Designing an antibody fragment against a blue light sensor protein

The surface covered by the binder is a mostly helical patch on a blue light sensor protein from Alphaproteobacteria, where nonpolar side chains lie beside several arginines. The binder is an antibody Fv, whose heavy and light chains reach the patch through their CDR loops. Every structure and every change in binding described here is computed, and none is confirmed by measurement.

Target sequence: MPLLQLAYASRPVEYDGGVLTAILIEARRCNMRDQITGALICREDLFLQLLEGPAEAVEATYARICADKRHEHVRTLMRREIADTARMFSHWAMKYDPADSPVWTREEVAVGVPEAAGMEGVVSVFGRLAI

Starting design: VH: QVQLTESGPGLVAPSQSLSITCTVSGFSLTDYEVHWVRQPPGKGLEWLVVILGEDLQYYNSALKSRLSISKDNSKSQVFLKMNSLQTDDTAMYYCARLDDDDYWGQGTTLTVSS VL: DIELTQSPATLSVTPGDSVSLSCRASQSIDEFLHWYQQKSHESPRLLIKYASKLVSGIPSRFSGSGSGTDFTLSINSVETEDFGMYFCQQVNSLPYTFGGGTKLEIK

This is the structural model for those sequences.
């Protein structure tokens, strides 16, 4: 049974530890229930997430993400089917992005590089995080 | 086997501070959040705080000014501190892992009395 | 904060009776409600997760139903070991909150 793999970028409305903690606890619980794996990168300038799992579950989760007022400017970066053995991640987790990270710089985010990366660029970024 | 075990001082005088330790086994604190919940004698359960990741925390707002939580991942320990104790802080204190499968410690009793 | 109201406060029954316990949320929490049993001097024991999913090792006489704001825990043919306190907990959003409890006691 093929799975849906979807990635998006957005901008946090309010970036503080309490808001982040609430988002992460809610996301992890929902994703474990729905058999969704992936990663969420949280930065002051960017939320970046990859979701992979059953298509109905991923689409429903993404619809809730798009409606969530804790972020704005949600942009779909990638959407594809993958084989059920081709998950990039074994579980869903938050990943921190250190200053010398394989993820995009603040300057790149500001000028729209993530939105222009294309599927292979997005896969490359998340593939480096899966190691 | 996932286990959580609380240890604390038992009896504390009013206005003093509490420090309770939760020692976990069977999982890593880098992978799972830990919650604190208390239960006054004969009453219901009150959620206090959660800690997850490296430094993310969320506190019960009514108690936020008096609570702090921290952890030592290498020792598999979570620490709850509460300042300015009052007699109505008397309760059983539990640490718990509340995810897809809930795990609770046995609890430790705190009595705040002069 | 999401308030959970449990009713009744006390339910007095004879072993073999079937009972239902109610939990009502102050706003929709979808299916994000758990049910716990707590006996004297014990920590809470999870019975039902996500409103209706029976936890492994819990007897099948326990079941849960509901979504949104109204939730029910049902016990078919109560056994003597079932007497004690029952709490609902919402896990929709932080802060997590608990209902005030229902005491199930022998008639």
């Amino acid at each position: 049974m093929p799975l849906l793999q979807l990635a998006y970028a957005s901008r946090p409305v309010e970036y503080d530890g309490g808001v982040l903690t609430a988002i992460l606890i809610e996301a992890r619980r929902c994703n474990m229930r729905d058999q969704i794996t992936g990663a969420l990168i949280c930065r002051e300038d960017l939320f970046l997430q990859l979701l992979e799992g059953p298509a109905e579950a991923v689409e429903a989760t993404y619809a809730r993400i798009c409606a969530d007022k804790r972020h704005e400017h949600v942009r779909t970066l990638m959407r594809r089917e993958i084989a059920d053995t081709a998950r990039m991640f074994s579980h869903w987790a938050m990943k921190y992005d250190p200053a010398d990270s394989p993820v995009w710089t603040r300057e790149e985010v500001a000028v729209g590089v993530p939105e222009a990366a294309g599927m292979e660029g997005v896969v490359s970024v998340f593939g480096r995080l899966a190691i | 086997q996932v286990q959580l075990t609380e240890s604390g001082p038992g009896l504390v005088a009013p206005s003093q501070s509490l420090s309770i330790t939760c020692t976990v086994s069977g999982f890593s604190l880098t992978d799972y959040e830990v919650h604190w919940v208390r239960q006054p004698p004969g009453k219901g359960l009150e959620w206090l705080v959660v800690i997850l990741g490296e430094d993310l925390q969320y506190y019960n707002s009514a108690l936020k000014s008096r609570l702090s939580i921290s952890k030592d991942n290498s020792k598999s320990q979570v620490f709850l501190k509460m300042n300015s104790l009052q007699t109505d802080d008397t309760a059983m204190y539990y640490c718990a892992r509340l995810d897809d499968d809930d795990y609770w410690g046995q609890g430790t009793t705190l009595t705040v009395s002069s | 904060d999401i308030e959970l109201t449990q009713s009744p406060a006390t339910l007095s029954v004879t072993p073999g009776d079937s009972v239902s316990l109610s939990c009502r949320a102050s706003q929709s929490i979808d299916e994000f409600l758990h049910w716990y049993q707590q006996k004297s001097h014990e920590s809470p024991r999870l019975l039902i997760k996500y409103a209706s999913k029976l936890v492994s090792g819990i007897p099948s006489r326990f079941s849960g139903s509901g979504s949104g704001t109204d939730f029910t825990l049902s016990i078919n043919s109560v056994e003597t070991e079932d007497f004690g306190m029952y709490f609902c907990q919402q896990v929709n959003s932080l802060p997590y909150t608990f209902g005030g409890g229902t005491k199930l006691e022998i008639k």

Residues are numbered sequentially along each chain, not by an antibody scheme. Each design mutates the running best, which at first is the starting design.

Is the design with glycine in place of light-chain Leu94 predicted to bind worse than the running best? Prediction: yes, far worse. In CDR-L3, the leucine rests against the target's Thr21, Ala22 and Ile25, and with glycine the complex cannot be modelled reliably. Removing the side chain probably uncovers this largely nonpolar spot and loosens the loop. The leucine stays.

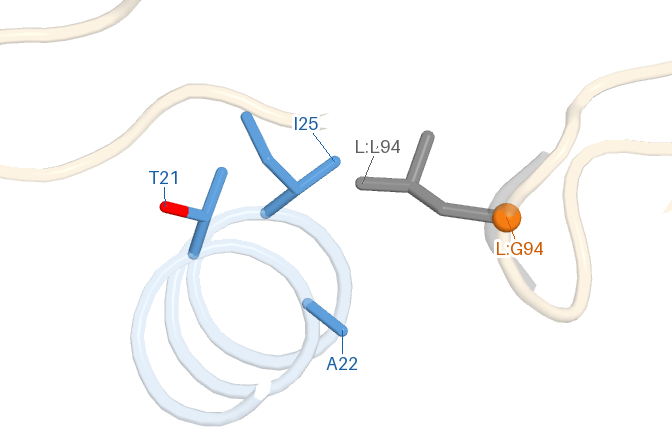
Glycine in place of light-chain Leu94 is laid onto the earlier pose by target Thr21, Ala22 and Ile25, with the old side chain gray, the new residue orange and the target's residues blue. Only one of the repeated predictions is pictured each time, with dashes for its possible hydrogen bonds; the discussion ignores those that don't recur across predictions.

Were the binder to carry phenylalanine in place of heavy-chain Leu56 and tryptophan in place of heavy-chain Tyr58, how would it fare? Prediction: likely worse than the running best. Both positions lie in CDR-H2. Leu56 grazes the target's Gly17, Leu20, Thr21, Leu24 and Tyr96, while Tyr58 lies against its Gly18, Thr21 and Ala22. The new design has no dependable pose. The larger rings may crowd the helix, but neither can be blamed alone, and both are dropped.

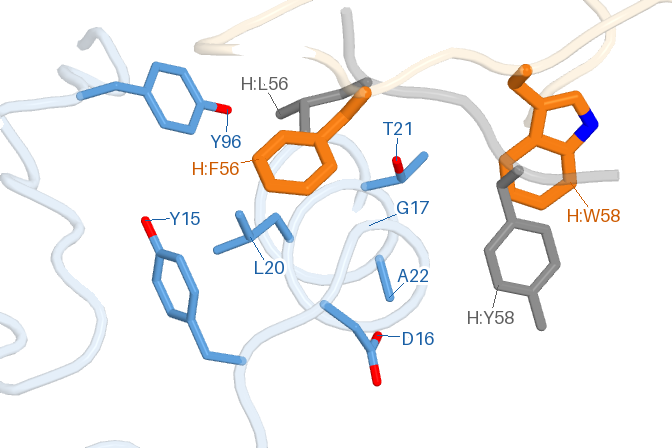
Phenylalanine in place of heavy-chain Leu56 and tryptophan in place of heavy-chain Tyr58 are shown near target Gly17, Leu20, Thr21, Ala22 and Tyr96.

Are glutamate in place of heavy-chain Leu52 and aspartate in place of heavy-chain Glu54 likely to hurt the interaction? Prediction: yes, severely. Within CDR-H2, Leu52 covers the target's Thr21 and Leu24, whereas Glu54 has no lasting contact. After the mutations, the binder's placement is uncertain. Burying a charge where leucine sat is the more plausible cause, though the pair leaves this unproven. Neither is kept.

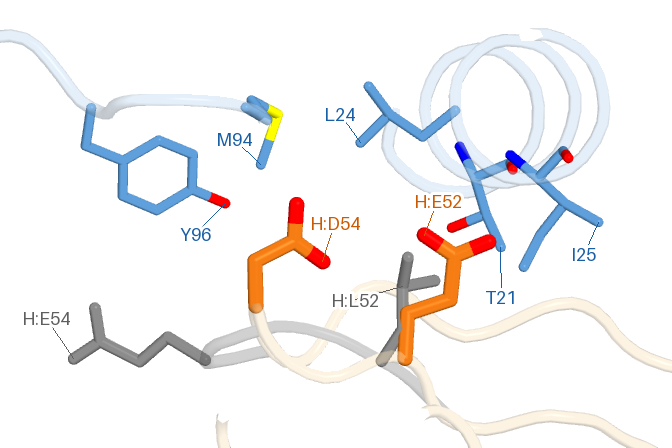
Glutamate in place of heavy-chain Leu52 and aspartate in place of heavy-chain Glu54 are laid onto the earlier pose near target Thr21, Leu24 and Ile25.

Is predicted binding preserved with tryptophan in place of light-chain Tyr96? Prediction: yes, essentially preserved. This CDR-L3 tyrosine hydrogen-bonds to the target's Arg29. Tryptophan gives up that bond but presses against the target's Ile25 and Arg29, so added packing seems to offset the loss. With nothing gained, the tyrosine remains.

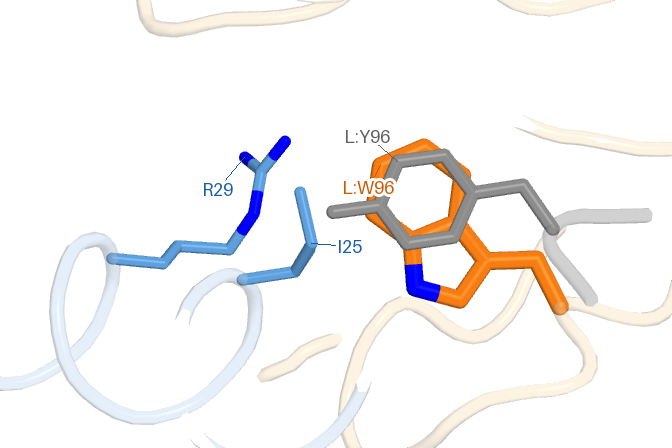
Tryptophan in place of light-chain Tyr96 is shown with target Ile25 and Arg29.

Is the design with aspartate in place of light-chain Glu31 expected to bind worse than the running best? Prediction: no, it binds better. Either acid at this CDR-L1 position forms a salt bridge with the target's Arg33. With aspartate, light-chain Tyr50 also leans on that arginine, while light-chain Leu94 loses touch with target Thr21. The shorter, less flexible side chain may hold Arg33 more snugly against the light chain. This design becomes the running best.

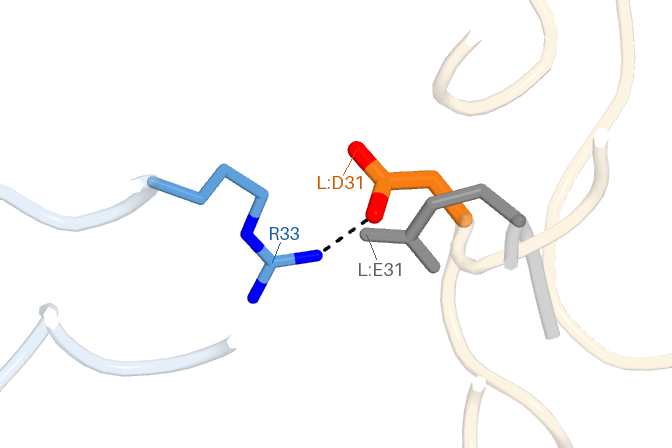
Aspartate in place of light-chain Glu31 is shown with target Arg33.

How would the binder fare with glutamate back in place of light-chain Asp31 and lysine in place of light-chain Tyr96? Prediction: likely on par with the running best. The restored glutamate has no steady partner, and the lysine only brushes target Ile25, without tyrosine's bond to target Arg29. The pose also shifts. Heavy-chain Asp31 now meets the target's Ala93 and forms a salt bridge with its Lys95, and heavy-chain Tyr32 meets its His91, while contacts with target Thr21, Arg29 and Cys30 are lost. The new contacts may make up for the old, so the tie says little about either mutation in the original pose. The running best is unchanged.

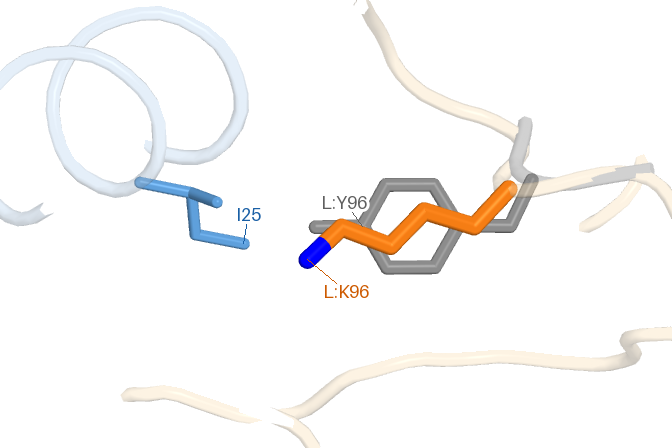
Lysine in place of light-chain Tyr96 is shown near target Ile25, with the old binder laid onto the new pose.

Would you expect aspartate in place of light-chain Ser93 to harm the interaction? Prediction: yes, it likely does great harm. The CDR-L3 serine sits against the target's Glu26, so aspartate brings two negative charges together. Light-chain Tyr50 also lets go of target Arg29, and heavy-chain Val50 of target Ile25. New packing elsewhere on the target's Leu20 and Ile25 apparently cannot repay the repulsion and these losses. Serine is retained.

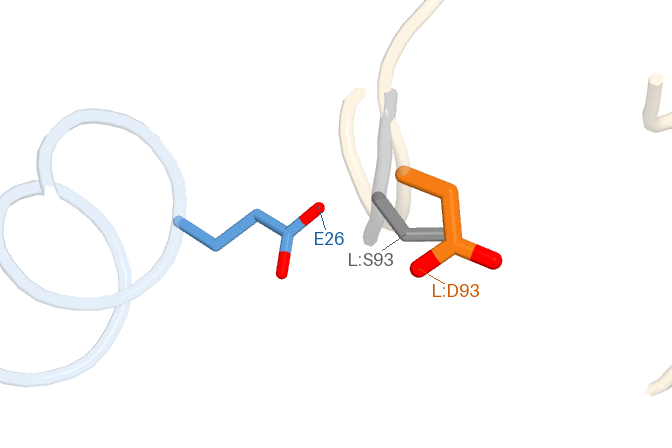
Aspartate in place of light-chain Ser93 is shown beside target Glu26.

Does modelled binding hold up with arginine in place of heavy-chain Gln57? Prediction: yes, it is about the same. Before and after, this CDR-H2 residue makes a backbone hydrogen bond with the target's Thr21. Such a bond can survive a change of side chain, which probably explains the tolerance. The arginine is not carried forward.

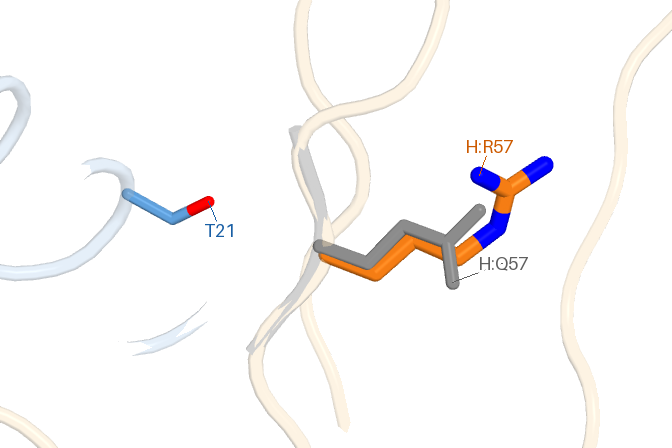
Arginine in place of heavy-chain Gln57 is shown with target Thr21.

Is the design with glutamine in place of light-chain Tyr96 predicted to bind more weakly than the running best? Prediction: yes, it is weaker. Glutamine hardly reaches the target's Arg29, and both the tyrosine's hydrogen bond and the one from light-chain Tyr50 to that arginine disappear. Light-chain Leu94 does regain target Thr21. Still, glutamine seems to lack what compensates in the earlier designs, namely tryptophan's packing or the shifted pose seen with lysine. Tyrosine stays.

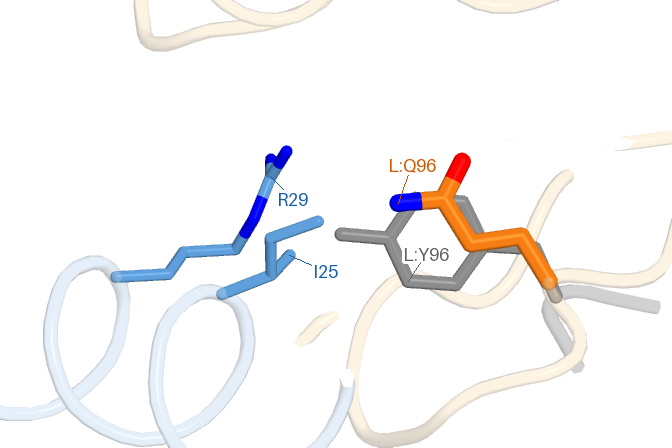
Glutamine in place of light-chain Tyr96 is shown with target Ile25 and Arg29.

Suppose the binder carries tryptophan in place of light-chain Phe32 and glycine in place of light-chain Tyr96: how does it compare? Prediction: likely far worse than the running best. In CDR-L1, tryptophan covers the target's Arg29, Cys30 and Arg33 just as phenylalanine does. Glycine, however, makes no stable contact, and light-chain Tyr50 comes away from target Arg29, although light-chain Val91 gains a backbone hydrogen bond to it. Weaker support for that arginine is a reasonable explanation, but the two mutations cannot be separated. Both are discarded.

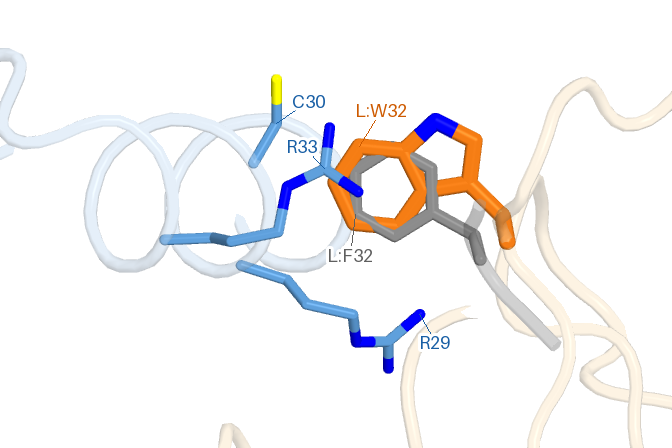
Tryptophan in place of light-chain Phe32 is shown with target Arg29, Cys30 and Arg33.

Is glycine in place of heavy-chain Tyr58 likely to hurt the interaction? Prediction: yes, it likely does. The tyrosine ring spreads across the target's Gly18, Thr21 and Ala22, whereas glycine only skims Thr21. Small residues leave a flat stretch of helix that a ring can cover, and losing that cover is the probable cost. The tyrosine is kept.

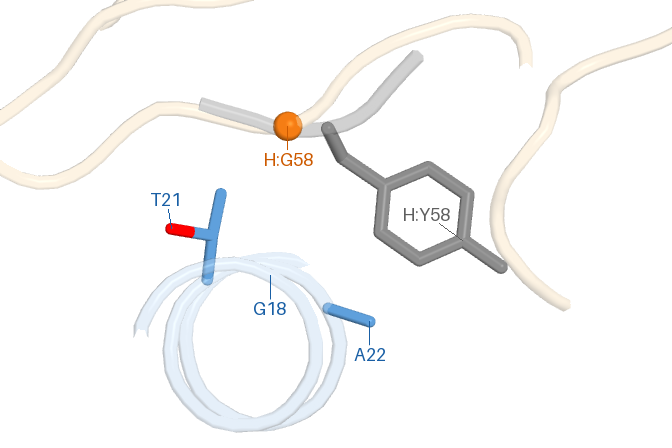
Glycine in place of heavy-chain Tyr58 is shown with target Gly18, Thr21 and Ala22.

Is predicted binding preserved with histidine in place of heavy-chain Leu56 and glutamine in place of light-chain Tyr96? Prediction: no, it is greatly reduced. Histidine keeps the leucine's contact with target Thr21 and adds packing and a hydrogen bond with the target's own Tyr96. Heavy-chain Leu52 gains packing on target Thr21 and Ile25, and heavy-chain Glu54 pairs with target Arg28. Meanwhile, the hydrogen bonds to target Arg29 from light-chain positions 50 and 96 vanish, as does packing on it by light-chain Phe32. Since glutamine alone costs less, histidine seems to add harm that its own contacts do not explain. Neither mutation is adopted.

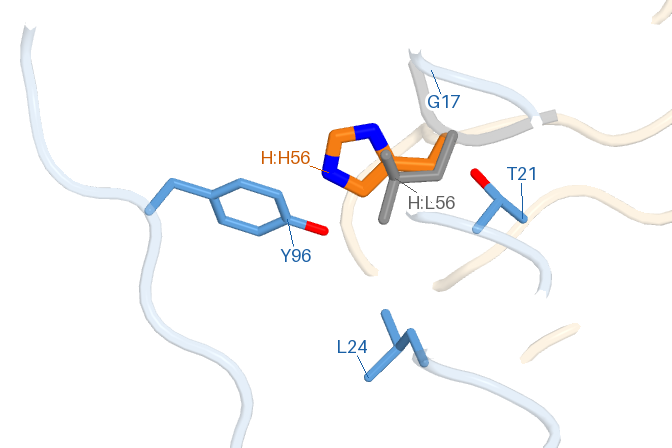
Histidine in place of heavy-chain Leu56 is shown with target Gly17, Thr21, Leu24 and Tyr96.

Is the design with alanine in place of light-chain Ser93 expected to bind worse than the running best? Prediction: no, it is equivalent. Alanine touches the target's Glu26 more lightly than serine does. The hydroxyl therefore seems dispensable, and a small, uncharged side chain appears sufficient. Serine stays in the running best.

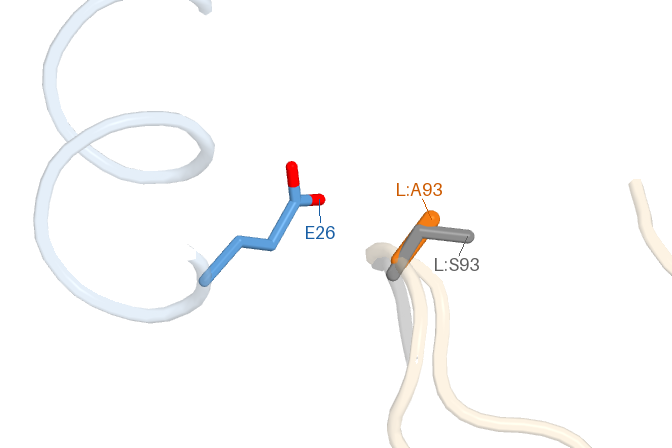
Alanine in place of light-chain Ser93 is shown beside target Glu26.

Were the binder to carry lysine in place of heavy-chain Val50, how would it fare? Prediction: likely far worse than the running best. This CDR-H2 valine nestles against the target's Ile25, and with lysine no trustworthy pose emerges. A long, charged side chain probably fits poorly at this nonpolar contact, on a helix already rich in arginine. The valine remains.

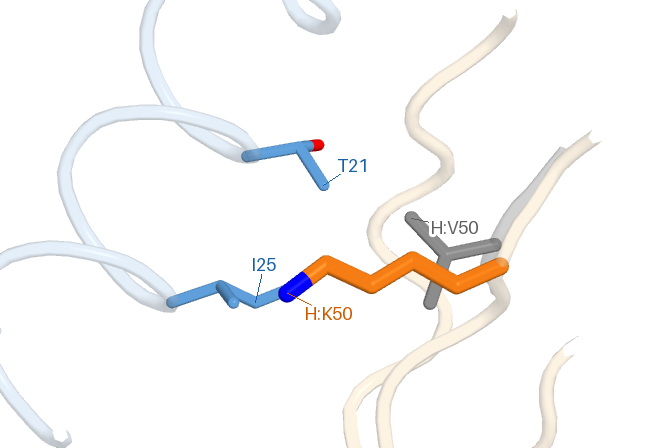
Lysine in place of heavy-chain Val50 is laid onto the earlier pose near target Thr21 and Ile25.

Would serine in place of heavy-chain Gly53 and glutamate in place of heavy-chain Asp55 be likely to hurt the interaction? Prediction: no, they should actually help. Neither original CDR-H2 residue has a steady contact, and the new ones only graze the target, serine at its Tyr96 and glutamate at its Gly17. Nearby, heavy-chain Leu52 gains target Ile25, and heavy-chain Leu56 trades target Thr21 for Leu20, while light-chain Tyr50 leaves target Arg33. The pair may reseat the loop so that its leucines meet more nonpolar surface, though neither mutation can be credited alone. This design becomes the running best.

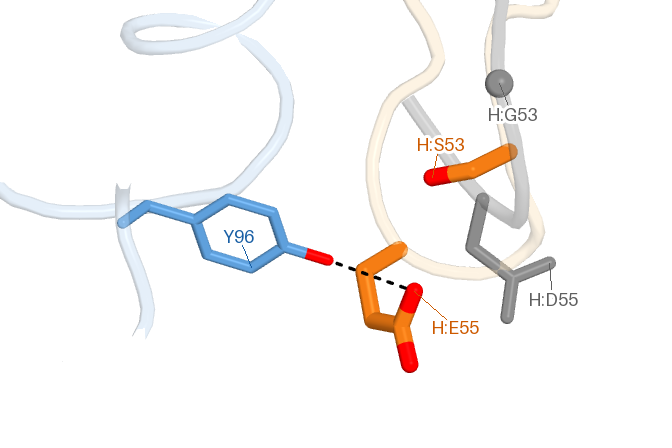
Serine in place of heavy-chain Gly53 and glutamate in place of heavy-chain Asp55 are shown with target Tyr96.

Does modelled binding hold up with glutamate in place of heavy-chain Leu98 and lysine in place of light-chain Ser93? Prediction: no, it falls sharply. In CDR-H3, glutamate exchanges the leucine's backbone hydrogen bond with target Arg29 for a salt bridge. Lysine packs and pairs with target Glu26, but also approaches the like-charged target Arg70. Packing grows elsewhere on the target's Thr21, Ile25 and Met32, so the contacts do not fully explain the result. Repulsion and the cost of stripping water from charged groups may outweigh the salt bridges. Both mutations are left behind.

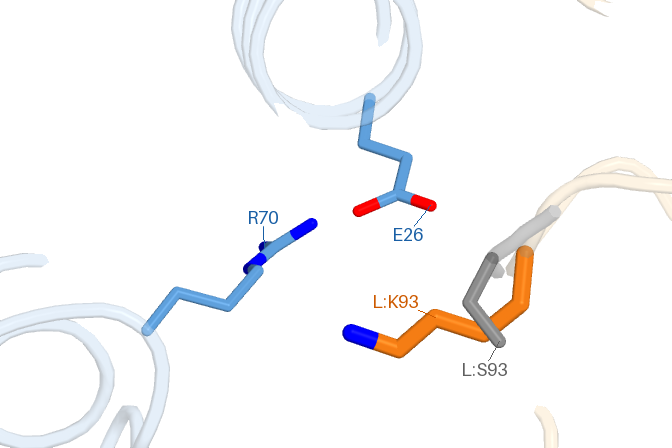
Lysine in place of light-chain Ser93 is shown with target Glu26 and Arg70.

The overall best design carries aspartate in place of light-chain Glu31, serine in place of heavy-chain Gly53 and glutamate in place of heavy-chain Asp55. It is predicted to bind far better than the starting design, and its interface is modelled with confidence.

Final design: VH: QVQLTESGPGLVAPSQSLSITCTVSGFSLTDYEVHWVRQPPGKGLEWLVVILSEELQYYNSALKSRLSISKDNSKSQVFLKMNSLQTDDTAMYYCARLDDDDYWGQGTTLTVSS VL: DIELTQSPATLSVTPGDSVSLSCRASQSIDDFLHWYQQKSHESPRLLIKYASKLVSGIPSRFSGSGSGTDFTLSINSVETEDFGMYFCQQVNSLPYTFGGGTKLEIK

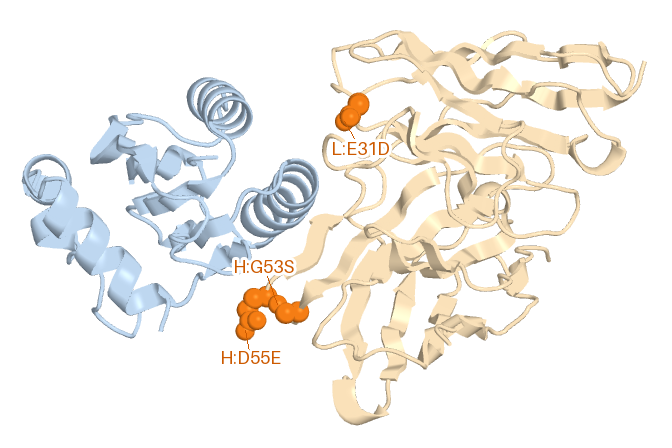
The whole final complex shows the target in pale blue and the binder in pale orange, with side chains that differ from the start as orange spheres.

For this target, the predictions favor nonpolar cover over the helical face from Gly18 to Ile25, supplied by heavy-chain Val50, Leu52, Leu56 and Tyr58 and light-chain Leu94. They favor surrounding the target's Arg29 with light-chain Phe32, Tyr50, Val91 and either tyrosine or tryptophan at light-chain position 96, along with the backbone bond from heavy-chain Leu98. Acids meet the other arginines: heavy-chain Glu33 pairs with target Arg28, and light-chain Asp30 and Asp31 with target Arg33, with aspartate preferred over glutamate at position 31. Heavy-chain Ser53 and Glu55 are favored as a pair, heavy-chain position 57 accepts glutamine or arginine, and light-chain position 93 does best small and uncharged.

The predictions argue against cutting light-chain Leu94 or heavy-chain Tyr58 down to glycine, enlarging heavy-chain positions 56 and 58 together, putting charge into the nonpolar contacts, setting an acid beside target Glu26, or loosening the hold on target Arg29 with nothing to replace it.